# Antibody substitutions at the surface of a lipocalin-like protein

The starting design is an antibody Fv that rests loops of both its heavy chain (HC) and light chain (LC) against a lipocalin-like domain-containing protein from Massilia.

Target sequence: MTAPVIATLALAALPAWADAPADYEQAVVGKWRLTAALDGADVTSLDEKEAQRLVGRVFTIRRDAITFGDRKCGPSEFEAESVEPRMFVREQFHADAAKLHLPSPVTVVDLSCTSVFIKNAVTLVIAWKGWFFDAVRVKR

Starting design: VH: QVQLVQSGAEVKKPGASVKVSCKASGYTSLYDDTHWVRQAPGQGLEWMGYIRRHRGRKKYNEKFKGKATMTSDTSASTAYMELSSLRSDDTAVYYCARDYPGIHTMAYWGQGTTVTVSS VL: DIVMTQSPSTLSASVGDRVTITCKASQSIGDNLAWYQQKPGKAPKLLISDAKKLQSGVPSRFSGSGSGTEFTLTISSLQPDDFATYFCQQIDFYPFTFGQGTKLEIK

A model of the two together, with the target as the first chain:
Amino acid sequence: MTAPVIATLALAALPAWADAPADYEQAVVGKWRLTAALDGADVTSLDEKEAQRLVGRVFTIRRDAITFGDRKCGPSEFEAESVEPRMFVREQFHADAAKLHLPSPVTVVDLSCTSVFIKNAVTLVIAWKGWFFDAVRVKR
Amino acid sequence: QVQLVQSGAEVKKPGASVKVSCKASGYTSLYDDTHWVRQAPGQGLEWMGYIRRHRGRKKYNEKFKGKATMTSDTSASTAYMELSSLRSDDTAVYYCARDYPGIHTMAYWGQGTTVTVSS
Amino acid sequence: DIVMTQSPSTLSASVGDRVTITCKASQSIGDNLAWYQQKPGKAPKLLISDAKKLQSGVPSRFSGSGSGTEFTLTISSLQPDDFATYFCQQIDFYPFTFGQGTKLEIK
């Protein structure tokens, strides 16, 4: 009775970074319409006006490529991790998580040329060229 | 905003190994990629591969698999490239470069490390 | 591998000239192209990202154009400091190949 509980707890304690399963690629693959430019990092490739002009456009995530307008990135490895957003966004993006409204913890998925945060079942926060965007899944 | 300082020039005999270091200062992230680029004397640039600090993800140009081994020290902001079984045609300048965050465009370059392989 | 072909291989021009360097990709790479300048004995310097985006601190006489398979780097009025070799690079798919380079010589 006690031995199975100990073995279960030991397995559950190791290793946190290894338990981000590959099915996250299925969760983020699709077409995503940008609905808001939330905030910029300390270092960006876009200014605020450029970021606002991207709202309404469709960000497409496929296994072999990510496309956005004329920009194409890929292929994606879809490496995922569950993180505490406040520290992670500060340390890895040099940005403030306050305006991103991410759940805690949040799943971040590395898409090679950028990263996305799974905000909920139908919403991502997409990092793009130093800005963060809310995005909703497009039907079709 | 990022500075990359590479280890000094090396003179090696055929069959030896060399390990080149690339230390970064300034802006850093687990999601930054360190690229390695080779330039043989009088030749163009060849992309060798990259390593990302996050989980040590690597991609090698197939041309350099088995020749080059890329590693990083997660605590020291330092990437390494080891070249094994050196031959005279491995004589080149080896650059490290960092991409701009979220883009594989190599915005920051080390000064280069000259590796000379001669008998 | 995506082959990047630059033309010309060597270009001689005078101060004040407008020069154009062309880079062709063997398949569409969207706007996933960077341009670099390399002076003798120095590391490459990024001039242009995303085919057209001029990097901070790069003189405005440099510009990039193109998408898909054909790209150009233009120097509108050549200066003595522009003597260098220029490389394009695609960042669409591994391996991230460079063009063979264009050596710009000032007459």

Numbering is sequential along each chain, and residues without an HC or LC prefix belong to the target. CDR-H1 lies around Q92 and H94, CDR-H2 faces acidic E77, E81 and D110, and CDR-H3 reaches V43 and K129. The LC covers E50, R71 and P75.

All structures are predictions, and every change in binding is computed from them rather than measured. Each step starts from the parent sequence, the best design so far.

## Step 1

HC R52 pairs with D110, HC H54 hydrogen-bonds to E81, and LC K53 contacts S45 and E50. What do HC R52H, HC H54K and LC K53S do?

The modelled interface deteriorates sharply, and the binder cannot be placed reliably. Lost salt bridges are a plausible cause, though no single substitution can be blamed.

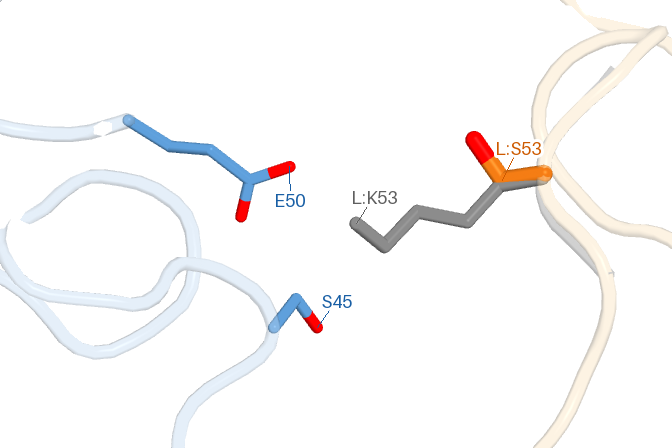
LC K53S near S45 and E50, overlaid on the parent's pose, with the old side chain gray, the new orange and target residues blue. These views use one predicted model apiece and draw its polar contacts as dashes; the discussion ignores those that don't recur across predictions.

## Step 2

HC I103 rests against K129. How does the larger HC I103Y fare?

The predicted effect is neutral, and the parent sequence stays. Tyrosine keeps K129 and adds S45, suggesting room for a ring but little reward.

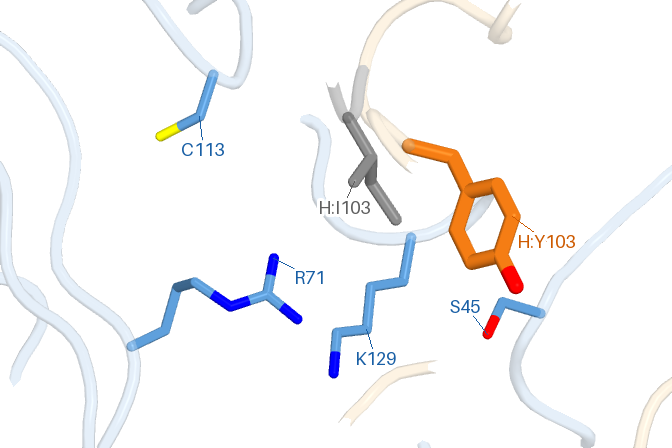
HC I103Y with S45, R71, C113 and K129.

## Step 3

HC L30 touches Q92, HC Y31 lies against F88, Q92 and D110, and HC R57 pairs with D110. What follows from HC L30K, HC Y31I and HC R57Q?

By the model, this variant is far less likely to bind. No dependable pose emerges, perhaps because aromatic packing and a charge pair go together.

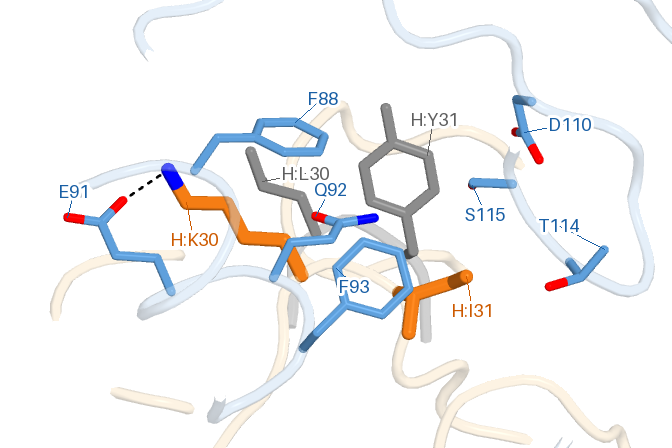
HC Y31I and HC L30K with F88, Q92, F93 and D110.

## Step 4

HC L30 hydrogen-bonds to Q92 through its backbone, while LC G30 grazes D70. Do HC L30Q and LC G30N matter?

The modelled interface holds level, and neither is kept. Glutamine preserves the Q92 contacts, as expected for a backbone bond, and asparagine only brushes D70 and K72.

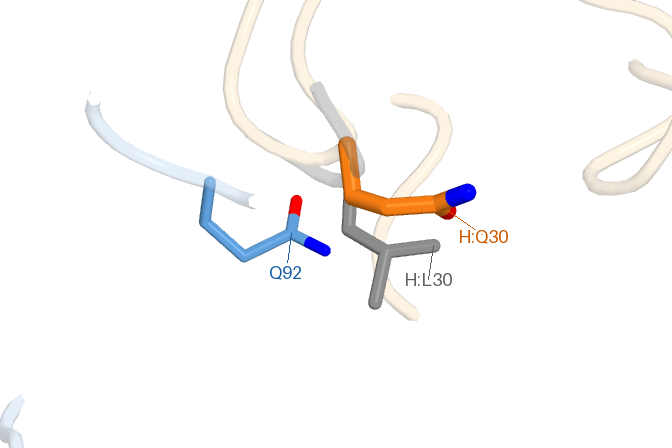
HC L30Q beside Q92.

## Step 5

LC D92 makes faint contact with K72 and G74. What happens when LC D92N removes its charge?

The modelled interface improves greatly, giving a new parent sequence. Asparagine settles against R71, HC R57 gains a salt bridge to E77, and HC I103 reaches V43 and T44. A neutral amide probably sits more comfortably near acidic D70.

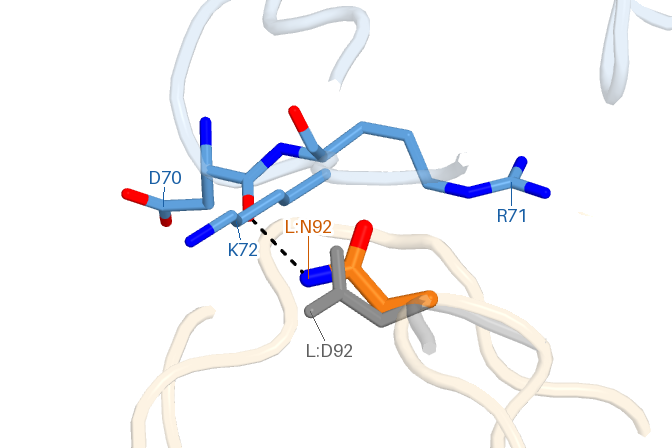
LC D92N with D70, R71 and K72, the old binder overlaid on the new pose.

## Step 6

HC Y31 contacts F88, Q92 and D110, while HC I103 contacts V43, T44, K129 and G130. How do HC Y31I and HC I103V compare?

The pair is inferior by the score and is dropped. Both smaller residues scarcely reach the target, the binder shifts, and HC S29 loses its hydrogen bonds to Q92. Bulk at one or both positions may steady the pose.

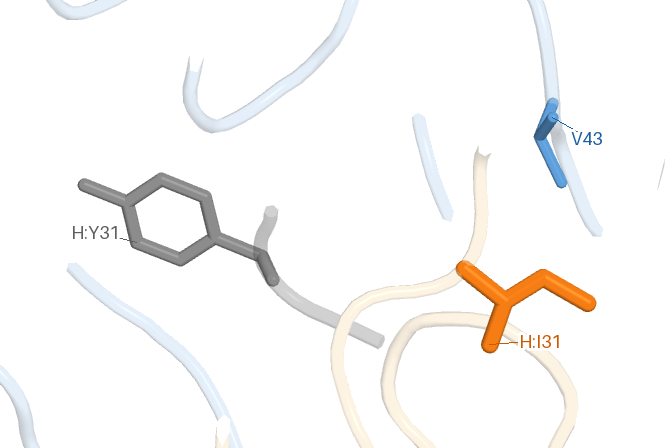
HC Y31I with V43, the old binder overlaid on the new pose.

## Step 7

HC R57 forms salt bridges with E77, E79 and D110, and HC G102 bonds backbone to backbone with K129. What is the net result of HC R57I and HC G102Y?

The predicted effect is positive, and both carry forward. Isoleucine makes little contact, but tyrosine lies along S112 to S115 and hydrogen-bonds to D110 and S115. These contacts may outweigh the lost salt bridges, although neither substitution is tested alone.

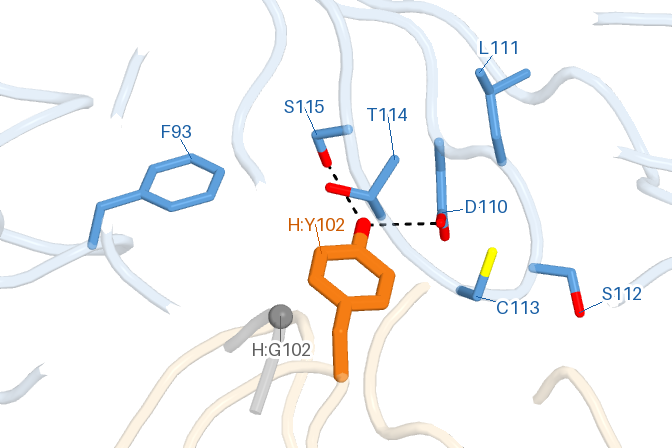
HC G102Y with F93 and the stretch from D110 to S115.

## Step 8

HC Y27 leans on H94, and HC S29 hydrogen-bonds to the Q92 backbone. What comes of HC Y27H and HC S29D?

Predicted binding becomes much less likely, so the parent sequence stands. Aspartate bonds to H94 instead, histidine finds no lasting contact, and HC H54 loses E79 and D110. The disturbance seems to spread between loops.

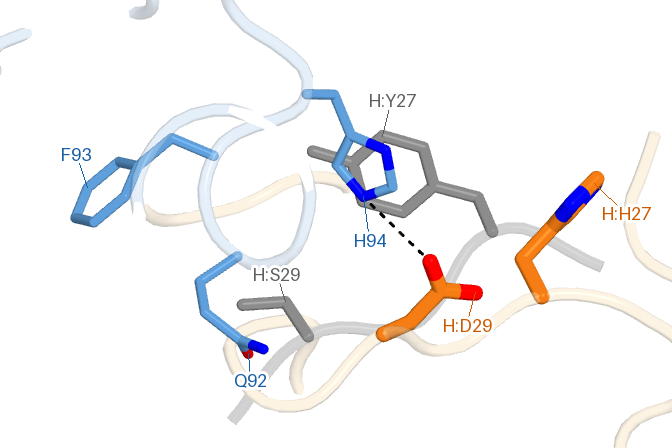
HC S29D and HC Y27H with Q92, F93 and H94.

## Step 9

HC Y27 touches H94, while LC K53 bonds to the S45 backbone and pairs with E50. What if HC Y27H comes with LC K53S?

The predicted effect is strongly negative. Histidine does bond to H94 here, but serine gives up the E50 salt bridge, and HC H54 again loses E79 and D110. Either substitution could be responsible.

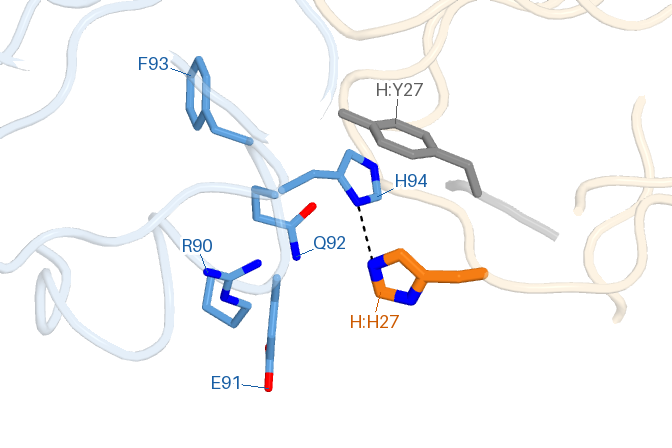
HC Y27H with R90 through H94.

## Step 10

HC Y27 meets H94, and HC R52 engages D110 and the S112 backbone. Where do HC Y27T and HC R52D lead?

The result is far inferior by the score, with no trustworthy placement. Aspartate would likely repel D110, and threonine offers H94 no ring.

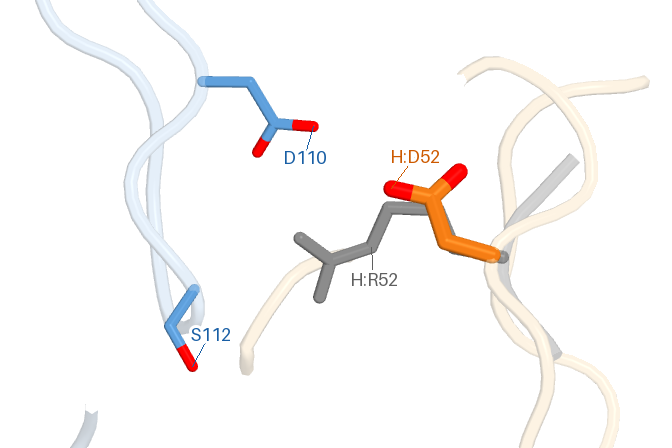
HC R52D near D110 and S112, overlaid on the parent's pose.

## Step 11

HC R52 pairs with D110, LC N92 now only skims D70 to K72, and LC Y94 grazes G74 and S112. What do HC R52Q, LC N92D and LC Y94F bring?

The modelled interface deteriorates badly. Glutamine hydrogen-bonds to D110 without a charge pair, both new LC residues bond to the G74 backbone, and the shifted binder loses contacts with Q92 and H94. Added net negative charge probably suits this largely acidic site poorly.

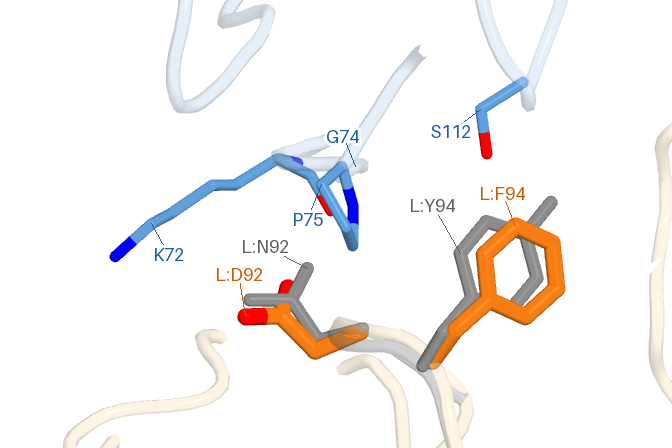
LC N92D and LC Y94F with K72, G74, P75 and S112, the old binder overlaid on the new pose.

## Step 12

HC R52 pairs with D110, LC G30 brushes D70, and LC D50 pairs with R71 and K129. How do HC R52I, LC G30Y and LC D50L perform?

The model finds binding far less likely and settles on no reliable pose. Hydrophobic side chains presumably cannot replace the salt bridges.

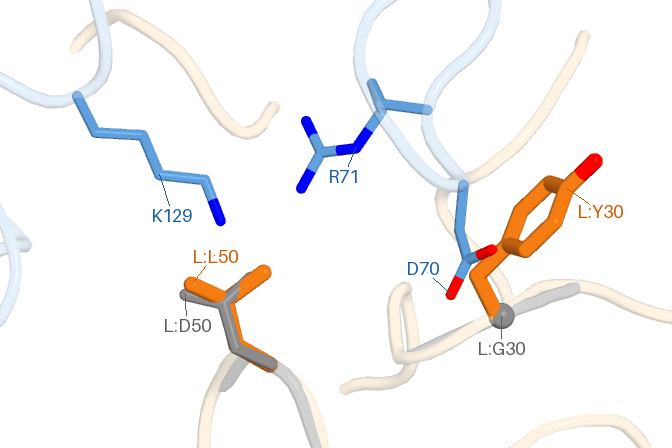
LC G30Y and LC D50L near D70, R71 and K129, overlaid on the parent's pose.

## Step 13

HC K59 grazes P75, HC Y102 bonds to D110 and S115, and LC N32 bonds to R71. What results from HC K59P, HC Y102N and LC N32Y?

The predicted effect is large and negative. The pose shifts, proline makes no stable contact, and LC Y32 lies against R71 and K129 without the hydrogen bond. HC N102 reaches only T114 and the K129 backbone, so the missing ring may contribute.

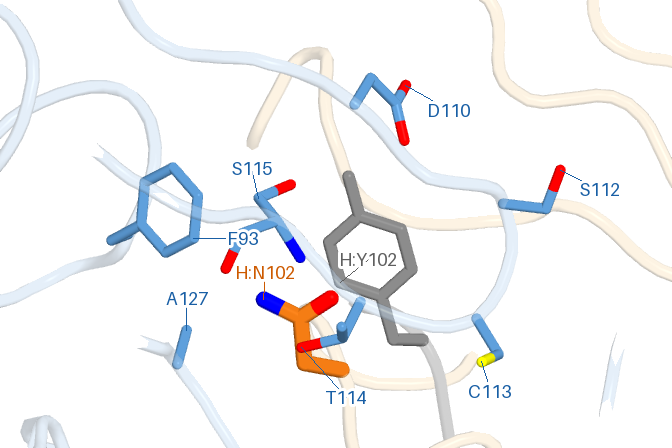
HC Y102N with F93, D110, T114 and S115.

## Step 14

HC R55 pairs with E79 and E81, while HC I57 hardly reaches E79 and D110. What do HC R55K and HC I57R change?

The modelled interface improves, and both enter the parent sequence. Lysine keeps the E79 salt bridge, while the restored arginine pairs with E77 and D110 and bonds to nearby backbone. Its length and charge appear to suit this acidic patch, though its effect is not isolated.

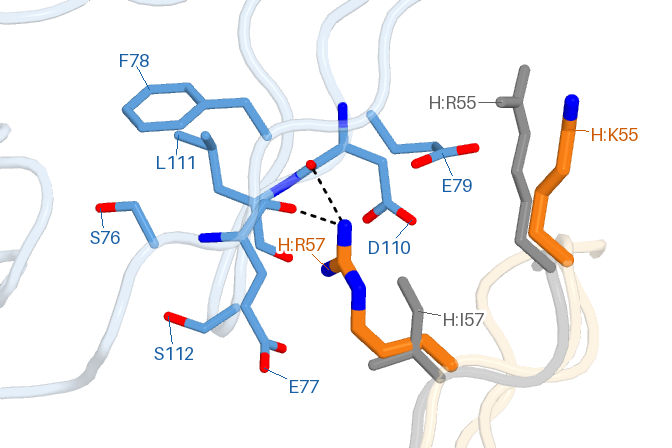
HC I57R and HC R55K with E77, E79, D110 and L111.

## Step 15

HC R53 and LC K52 have no persistent target contact, and LC F93 rests on K72. What about HC R53F, LC K52H and LC F93S?

This variant is superior by the score and becomes the parent sequence. Histidine hydrogen-bonds to E50, serine still touches K72, and phenylalanine stays unengaged. The new bond may help, but the contacts do not reveal which substitution matters.

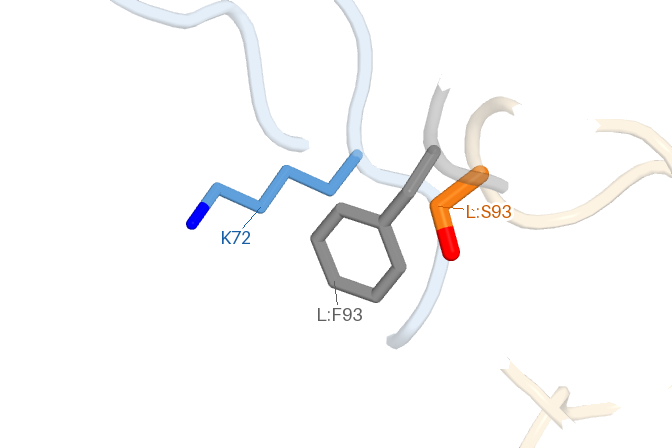
LC F93S beside K72.

## Step 16

The LC G30 backbone now bonds to D70, and LC N32 lies against R71. What is the effect of LC G30A and LC N32L?

The modelled interface deteriorates steeply, and neither is kept. Leucine still touches R71, but the D70 bond disappears, as does the bond from HC H104 to R71. The loop may need a polar side chain or glycine's flexibility, although it tolerates LC G30N in step 4.

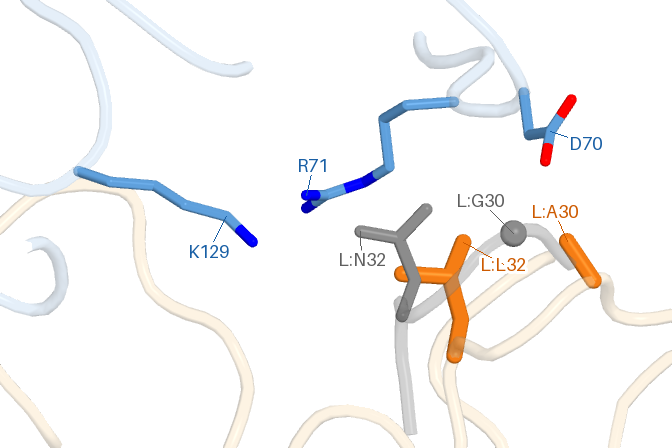
LC N32L and LC G30A with D70, R71 and K129.

## What the target wants

The best design comes from step 15 and is far more likely to bind than the start, by the model. It carries HC R53F, HC R55K, HC G102Y, LC K52H, LC D92N and LC F93S.

Final design: VH: QVQLVQSGAEVKKPGASVKVSCKASGYTSLYDDTHWVRQAPGQGLEWMGYIRFHKGRKKYNEKFKGKATMTSDTSASTAYMELSSLRSDDTAVYYCARDYPYIHTMAYWGQGTTVTVSS VL: DIVMTQSPSTLSASVGDRVTITCKASQSIGDNLAWYQQKPGKAPKLLISDAHKLQSGVPSRFSGSGSGTEFTLTISSLQPDDFATYFCQQINSYPFTFGQGTKLEIK

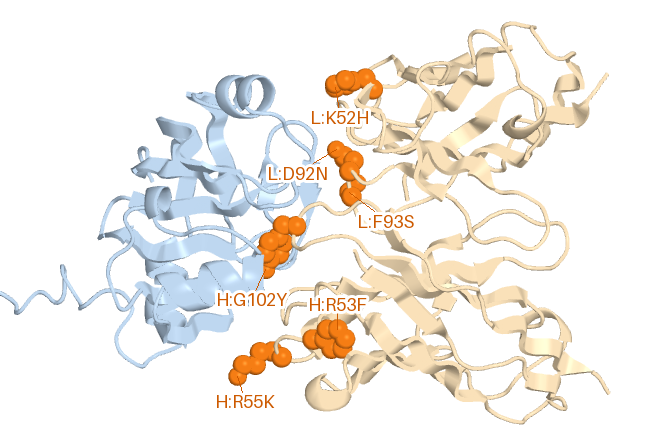
The final complex, with the target pale blue, the binder pale orange and side chains that differ from the start as orange spheres.

The predictions favor positive charge at HC R52 and HC R57, facing the acidic patch around D110 and E77. They favor aromatic rings at HC Y27 against H94, HC Y31 against F88 and Q92, and HC Y102 along C113 to S115. On the other chain, they favor LC D50 opposite K129, LC K53 opposite E50, and neutral amides at LC N32 and LC N92 beside R71.

Only the preference for LC N92 rests on a lone substitution; the others are inferred from combinations. HC L30 and HC I103 tolerate some change. The predictions discourage shrinking the interface tyrosines, stripping charge from HC R52, LC D50 or LC K53, and placing an acid near D70 or D110.